# Nanobody swaps on an Archaeoglobus MBL-fold metallo-hydrolase

The residue to notice on this site is an asparagine in an exposed strand of the target, with an alanine on one side and two valines and a histidine on the other. It is polar in a mostly nonpolar stretch, so a binder has to satisfy its hydrogen bonding while covering its greasy neighbours. The target is an MBL-fold metallo-hydrolase from Archaeoglobus, and the binder is a nanobody. Whether a swap is said to help or hurt comes from a computed estimate of the interface, and the structures are modelled too; nothing here is measured.

Target sequence: MKLKSRGCNVYFVEIKGKSFLIDTGTDGRLVAKQVKELDGVLITHAHFDHVAGVRELEKVFGCPIYVHPHDAPYLLGEKEFSFHGVIGKMVKMLEKLFRFTPPENVRSILEVDANVVHTPGHTPGSVCIFVNENAYCGDLLRGGGKLSRKEFCSDYEKYLNSVKLFLSLDWKKAFPGHGSGIDKSTKIKIT

Starting nanobody: QVQLQESGGGLVQAGGSLRLSCAGSGRTSGLTRMAWFRQAPGKEREFVSSINVYTGSTVYRDSVKGRFTIARDNAANAVYLQMNSLKPEDTAVYYCAAFFLLATGGYWGQGTQVTVSS

Numbers run sequentially along each chain, so they may differ from standard antibody numbering. The asparagine is the target's N115. In the starting model, the binder's T32 (CDR1) hydrogen-bonds to it, and so does the backbone of F100 (CDR3). R33 (CDR1) uses its side chain to hydrogen-bond to the target's backbone at L110, A114 and V116. Y54 (CDR2) covers V117, L165 and L169, while CDR3 spreads over the loops around D113, N132, E133 and D170.

## Y54W + F100L + L101I

This candidate changes one CDR2 residue and two neighbours in CDR3. Y54 packs against the target's V117, L165 and L169. F100 contributes a backbone hydrogen bond to N115, and L101 sits against F130, L169 and D170.

The candidate is predicted to bind much worse, so the starting nanobody remains the best design so far. The model finds no placement it can trust, which leaves no new contacts to read. All three replacements are still hydrophobic, so polarity doesn't point to a culprit, and the swaps are not tested apart here.

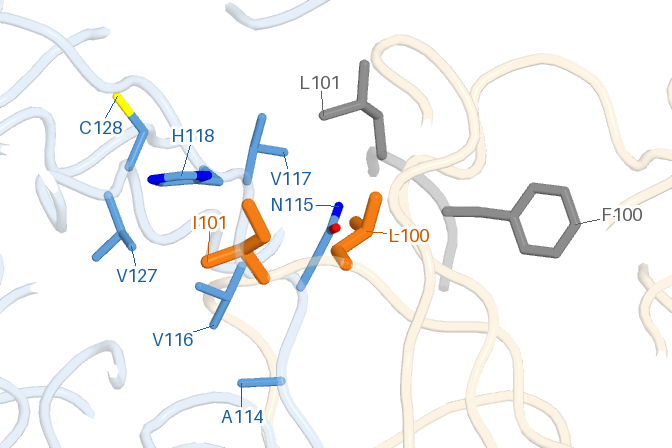
L101I and F100L, old side chains gray and new ones orange, laid onto the earlier design's pose near the target's N115, V116 and V117 in blue. Here and below, any dashes link polar atoms that lie close in one sampled model; some don't hold up in repeat predictions, and the text doesn't count them.

## F99W + T104P

Both swaps are in CDR3. F99 packs on the target's D113 and A114. T104 touches I15 and hydrogen-bonds to N132.

Binding is predicted to improve, and this becomes the best design so far. W99 now hydrogen-bonds to D113 and to the backbone of A114, and it packs on A114 and N115. P104 keeps only slight contact with I15, K16 and N132, and the G106 backbone loses its hydrogen bond to K16. The likely reason is that tryptophan adds hydrogen-bonding ability to a broad aromatic surface, though the pair was swapped together.

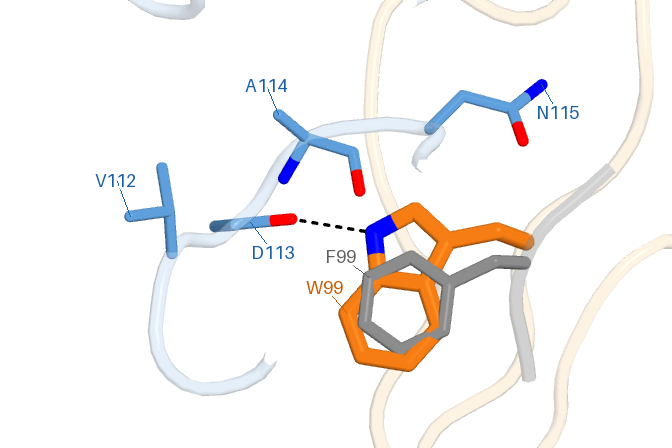
F99W beside the target's V112, D113, A114 and N115.

## Y54L

This is a single swap in CDR2. Y54 still lies on V117, L165 and L169 of the target, and leucine is smaller and has no ring or hydroxyl.

The outcome is essentially unchanged, so the swap is not carried forward. L54 stays packed on L165 and L169 but gives up V117. A nonpolar side chain against two leucines probably makes up for the lost area.

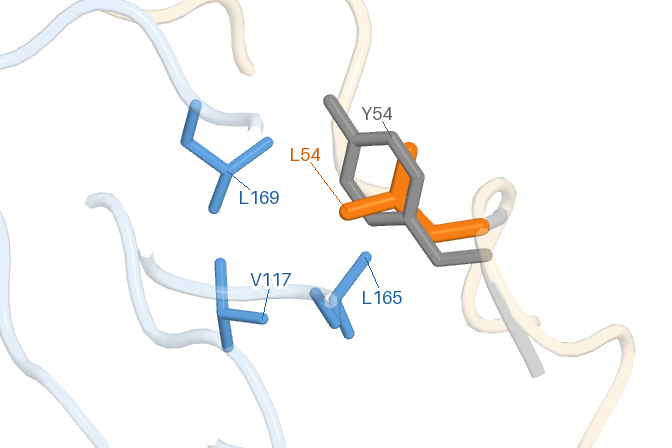
Y54L beside the target's V117, L165 and L169.

## W99M + A103N

W99 holds D113, the A114 backbone and the surface of A114 and N115. A103, also in CDR3, makes only light contact with the target's N132.

A large predicted loss follows, and the best design so far stands. No reliable pose comes out of the model. Methionine is nonpolar but has neither an aromatic ring nor tryptophan's hydrogen-bonding group, which may be the problem, although A103N could contribute.

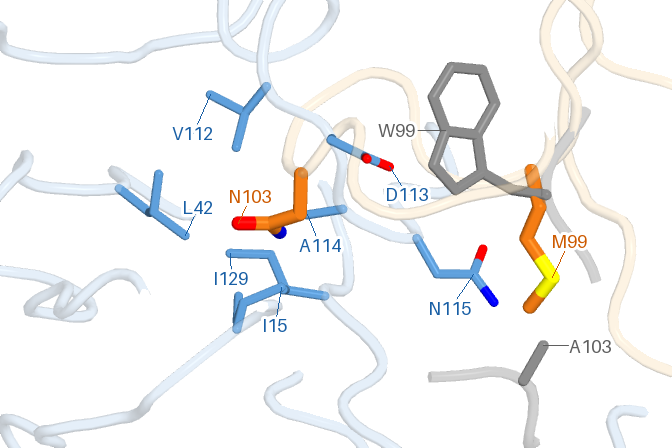
W99M and A103N laid onto the earlier design's pose, near the target's D113, A114, N115 and I129.

## W99S + G106A

Here W99 becomes a small polar residue, and G106, whose backbone hydrogen-bonds to the target's D113, gains a methyl group.

The candidate is predicted to bind far worse and is dropped. Its modelled position is too uncertain to describe. Serine can hydrogen-bond, but it offers very little surface to cover A114 and N115, a plausible cause that this pairing can't separate from the change at G106.

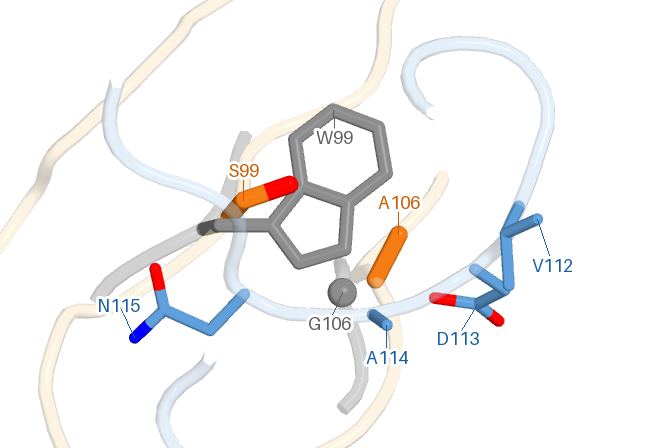
W99S and G106A laid onto the earlier design's pose, near the target's V112, D113, A114 and N115.

## Y54R + F100Y

Y54R puts a positive charge where tyrosine covers V117, L165 and L169. F100Y adds a hydroxyl to a residue whose listed contact, to N115, comes from its backbone.

Binding is predicted to be strongly impaired, and the best design so far is kept. The new side chains have no dependable placement. Arginine's charge probably sits poorly against a valine and two leucines, but F100Y changes at the same time.

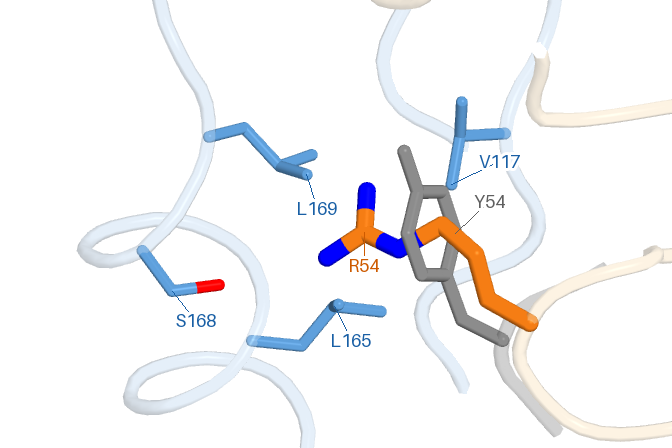
Y54R laid onto the earlier design's pose, near the target's V117, L165, S168 and L169.

## R33Q + Y54K + L101Q

This candidate touches three loops' worth of contacts. R33 packs on the target's L110 and hydrogen-bonds to the backbone of L110 and A114. Y54 covers V117, L165 and L169, and L101 covers F130, L169 and D170.

The result is a severe predicted loss, so nothing is carried forward. The model gives no firm position for the three new residues. More polar or charged groups now face nonpolar neighbours at 54 and 101, which likely hurts, and the share due to R33Q is unknown.

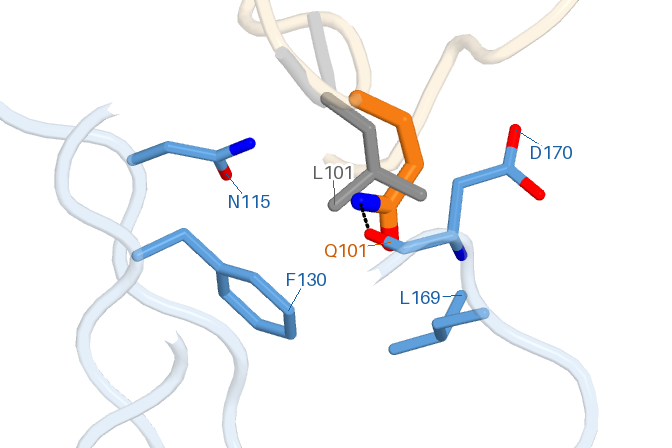
L101Q beside the target's N115, F130, L169 and D170.

## R33K + L102D + G106V

R33K keeps the positive charge in CDR1. In CDR3, L102 packs on the target's E133, and the G106 backbone hydrogen-bonds to D113.

This one is also predicted to bind far worse, and the best design so far stays put. There is no trustworthy pose to compare. The clearest chemical suspect is L102D, which would place a negative charge near the negative E133, but the other two swaps may matter as much.

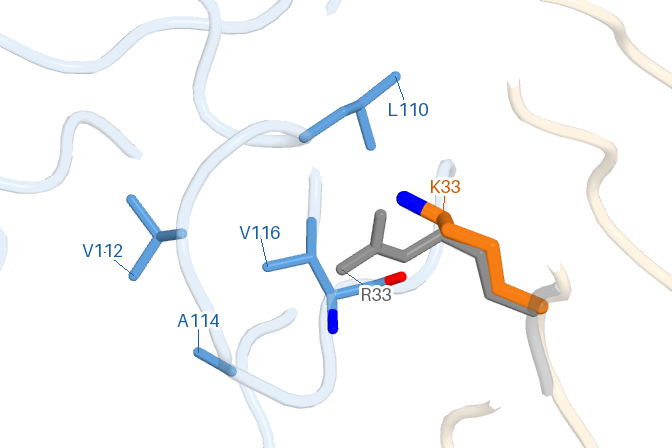
R33K laid onto the earlier design's pose, near the target's L110, V112, A114 and V116.

## L102P + A103F + P104T

Three consecutive CDR3 residues change. L102 packs on E133, A103 lightly meets N132, and P104 lightly meets I15, K16 and N132. P104T restores the starting residue at that position.

The predicted loss is large, and the candidate is set aside. The modelled interface is not well enough defined to show new contacts. Proline restricts the backbone and phenylalanine is much bulkier than alanine, so the loop may no longer fit, but the swaps can't be ranked against each other.

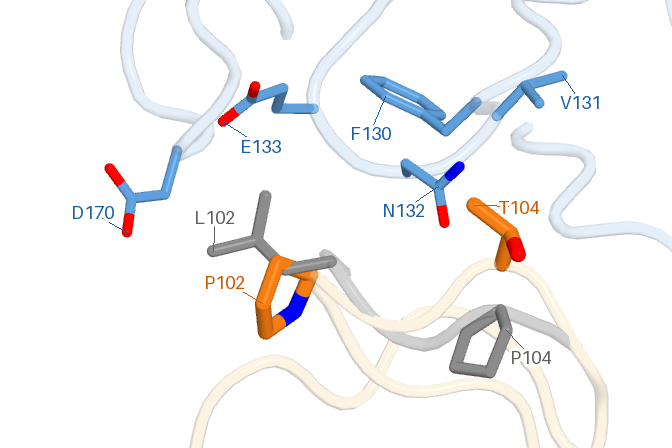
P104T and L102P laid onto the earlier design's pose, near the target's N132, E133 and D170.

## R33N

Now R33 changes alone. Its side chain hydrogen-bonds to the backbone of the target's L110 and A114 and packs on L110. Asparagine can still hydrogen-bond but is shorter and uncharged.

Even by itself, this swap brings a large predicted loss, so R33 stays. The model can't place N33 with confidence. The likely reason is reach: asparagine is too short to replace both arginine's packing and its hydrogen bonds.

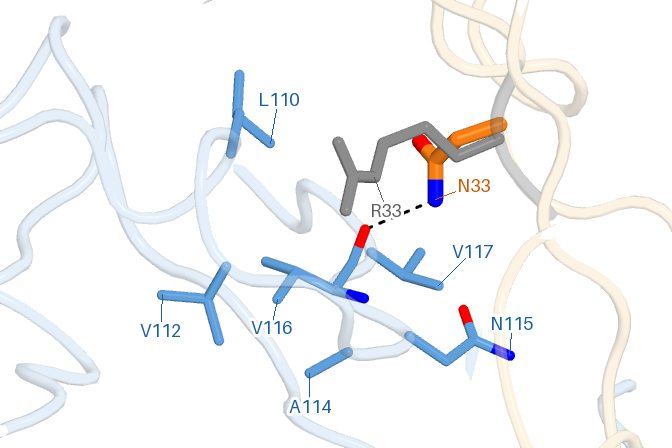
R33N beside the target's L110, A114, N115 and V116.

## N52E

This single swap is in CDR2, where the N52 side chain hydrogen-bonds to the backbone of the target's H118. Glutamate is one carbon longer and negatively charged.

A large predicted gain makes this the new best design so far. E52 keeps the hydrogen bond to the H118 backbone and now packs on H118 as well. The added length is a reasonable explanation for that extra contact. Elsewhere, the G106 backbone regains its hydrogen bond to K16.

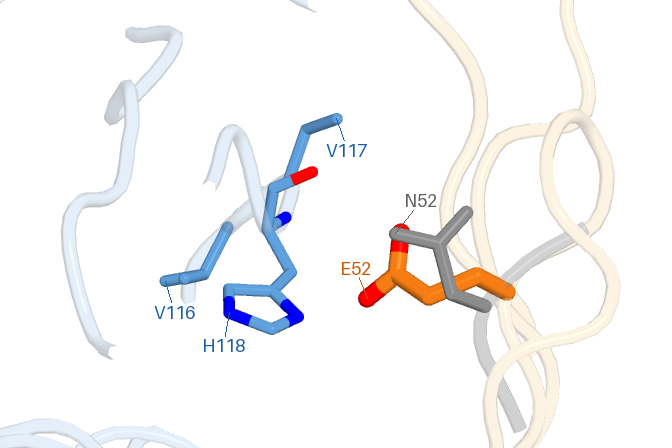
N52E beside the target's V116, V117 and H118.

## R33N + L102R

R33N returns on the new background, this time with L102R. R33 now packs on L110 and hydrogen-bonds to the backbone of A114 and V116. L102 packs on the target's E133 and D170.

The candidate is predicted to bind worse, though this loss is not among the largest, and it is not kept. N33 retains only the hydrogen bond to the V116 backbone. R102 forms salt bridges with E133 and D170 but also comes close to the target's K172, which has the same charge. The lost R33 contacts probably outweigh the new salt bridges.

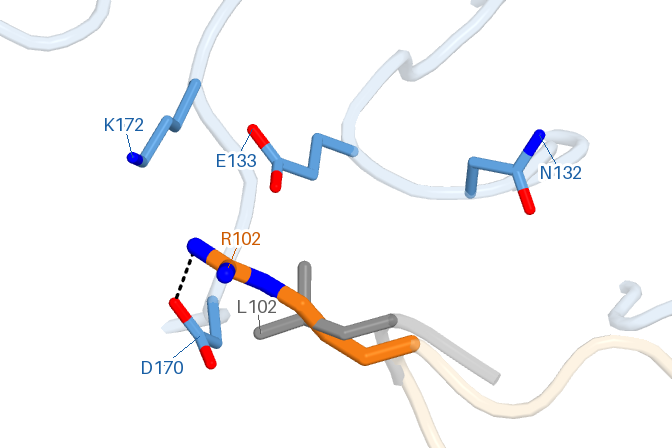
L102R beside the target's N132, E133, D170 and K172.

## Y54F + G105R

Y54F removes only a hydroxyl from a side chain packed on L165 and L169. G105R puts a long, positive side chain in CDR3, where glycine just brushes the target's K16 and D113.

Binding is predicted to be far weaker, and the best design so far holds. F54 keeps both of tyrosine's contacts, so suspicion falls on position 105. R105 packs on K16, another positive residue, and the hydrogen bond from the G106 backbone to K16 disappears. Crowding by the new side chain is a plausible cause.

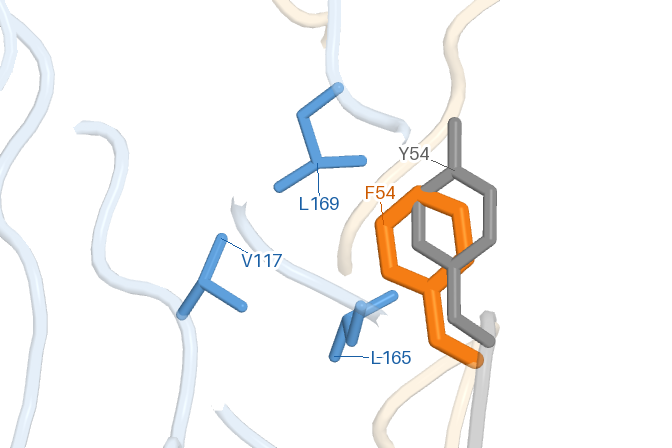
Y54F beside the target's V117, L165 and L169.

## L102Y + G105L

L102 packs on E133 and D170, and tyrosine would be larger and aromatic. G105L replaces the same glycine near K16 and D113 with an uncharged, bulky residue.

The prediction is again much worse, so neither swap is retained. Y102 keeps D170 but loses E133. L105 packs on K16, and the G106 hydrogen bond to K16 is lost. Since leucine carries no charge, bulk at 105 is a better guess than charge alone, but L102Y may share the blame.

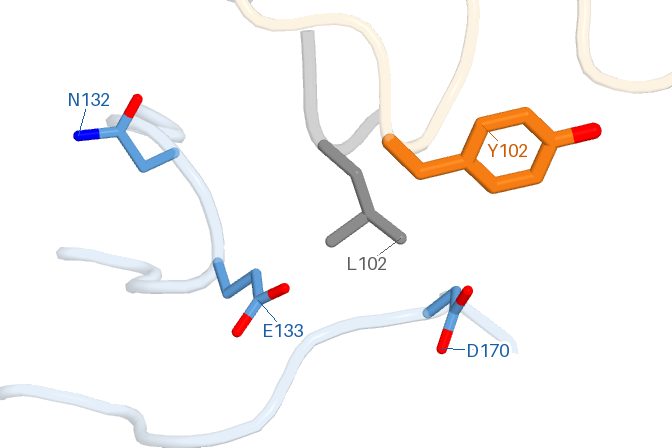
L102Y beside the target's N132, E133 and D170.

## Y54L + F100I + L101V

Y54L comes back with two CDR3 swaps. Y54 packs on L165 and L169, the F100 backbone hydrogen-bonds to N115, and L101 packs on F130, L169 and D170. All three replacements are nonpolar and smaller than, or as branched as, what they replace.

This combination is predicted to bind better and becomes the best design so far. The contacts don't explain why. L54 keeps only L165, V101 keeps L169 and D170 but loses F130, and the G106 backbone drops K16. The I100 backbone does preserve the hydrogen bond to N115.

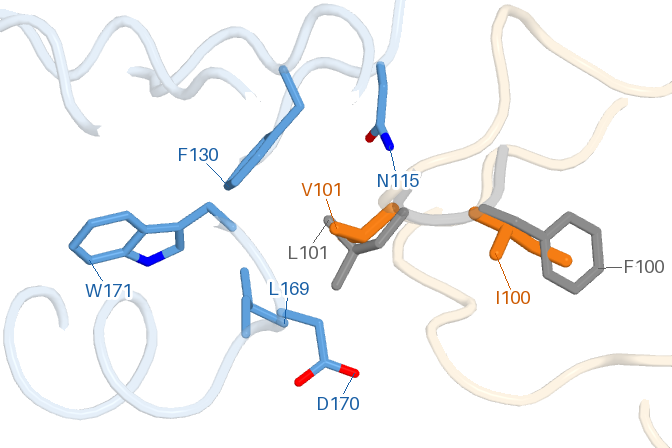
L101V and F100I beside the target's N115, F130, L169 and D170.

## W99K

This swap tests position 99 alone. W99 hydrogen-bonds to D113 and the A114 backbone and packs on A114 and N115. Lysine is positive, and D113 is negative.

The predicted loss is large, and W99 remains. K99 has no pose worth interpreting. Opposite charge apparently doesn't compensate for the missing aromatic surface.

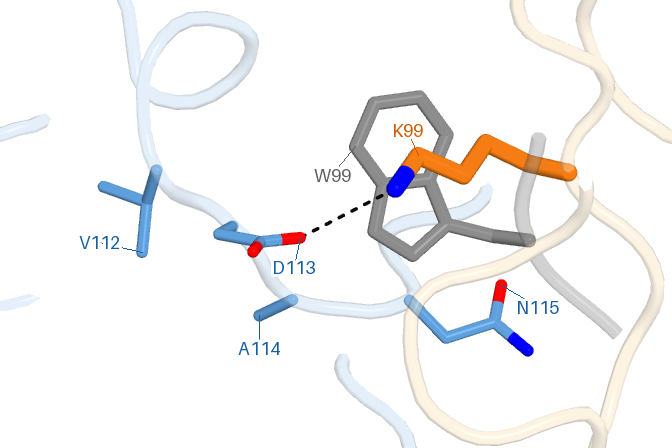
W99K beside the target's V112, D113, A114 and N115.

## T32S + L54D + W99F

T32 hydrogen-bonds to N115 and packs on V117, and serine would lose a methyl group. L54 packs on L165, and aspartate would bring a charge there. W99F keeps the ring system smaller and loses the hydrogen-bonding group.

Binding is predicted to be much worse, so the best design so far is unchanged. The model again fails to commit to a placement. A charge facing L165 is one likely problem, but all three positions lose something useful.

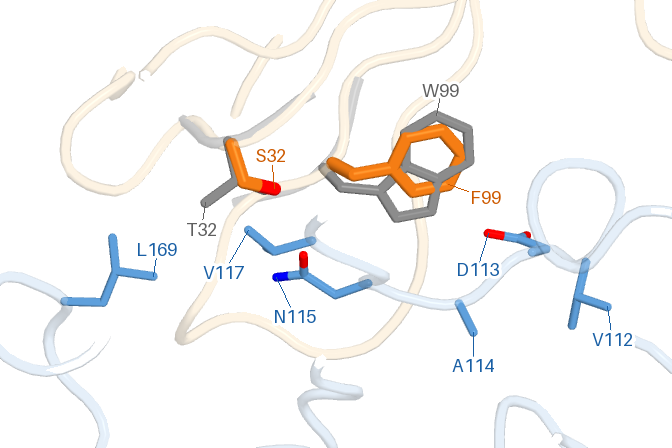
W99F and T32S laid onto the earlier design's pose, near the target's D113, A114, N115 and V117.

## The overall best design

The overall best is the Y54L + F100I + L101V candidate, which also carries F99W, T104P and N52E.

Final nanobody: QVQLQESGGGLVQAGGSLRLSCAGSGRTSGLTRMAWFRQAPGKEREFVSSIEVLTGSTVYRDSVKGRFTIARDNAANAVYLQMNSLKPEDTAVYYCAAWIVLAPGGYWGQGTQVTVSS

It is predicted to bind far better than the starting nanobody, with a confidently modelled interface. In that model, the framework residue E44 also forms a salt bridge with the target's R107.

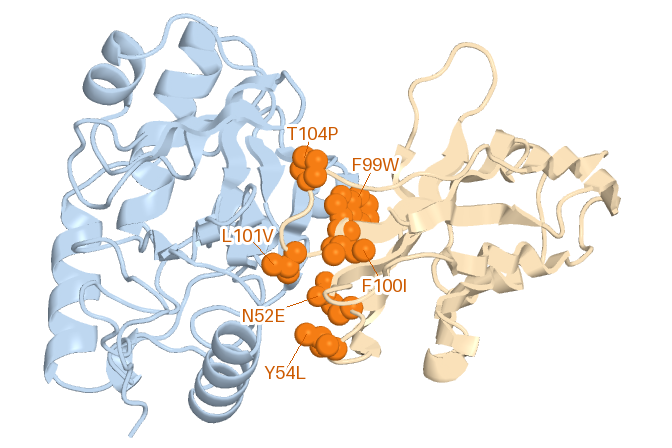
The whole final complex, target pale blue and binder pale orange, with the side chains that differ from the start as orange spheres.

## What this target wants from a binder

The predictions favor tryptophan at 99, facing D113, A114 and N115. Lysine fails there alone; methionine, serine and phenylalanine fail only alongside other swaps. The site seems to reward aromatic surface and hydrogen bonding together.

Keep arginine at 33, where it reaches L110 and the strand's backbone. Asparagine alone is costly, and no candidate with glutamine or lysine there does well. Keep T32 for N115 and V117 too, though its only swap was tested in company.

At 52, glutamate is the best-supported single change, reaching H118. At 54, choose a nonpolar side chain for L165: leucine alone is neutral, while arginine, lysine and aspartate appear only in failed combinations.

Positions 100 and 101 accept isoleucine and valine in the winning combination. The hydrogen bond to N115 comes from the backbone at 100, so the loop's path may matter more than that side chain. Leucine at 102 is the safe choice beside E133 and D170, since aspartate, proline, arginine and tyrosine all sit in losing candidates.

Avoid adding bulk at G105, and be wary of it at G106, though no swap at either glycine was tested alone. Don't chase the G106 hydrogen bond to K16 for its own sake: two improved candidates lose it.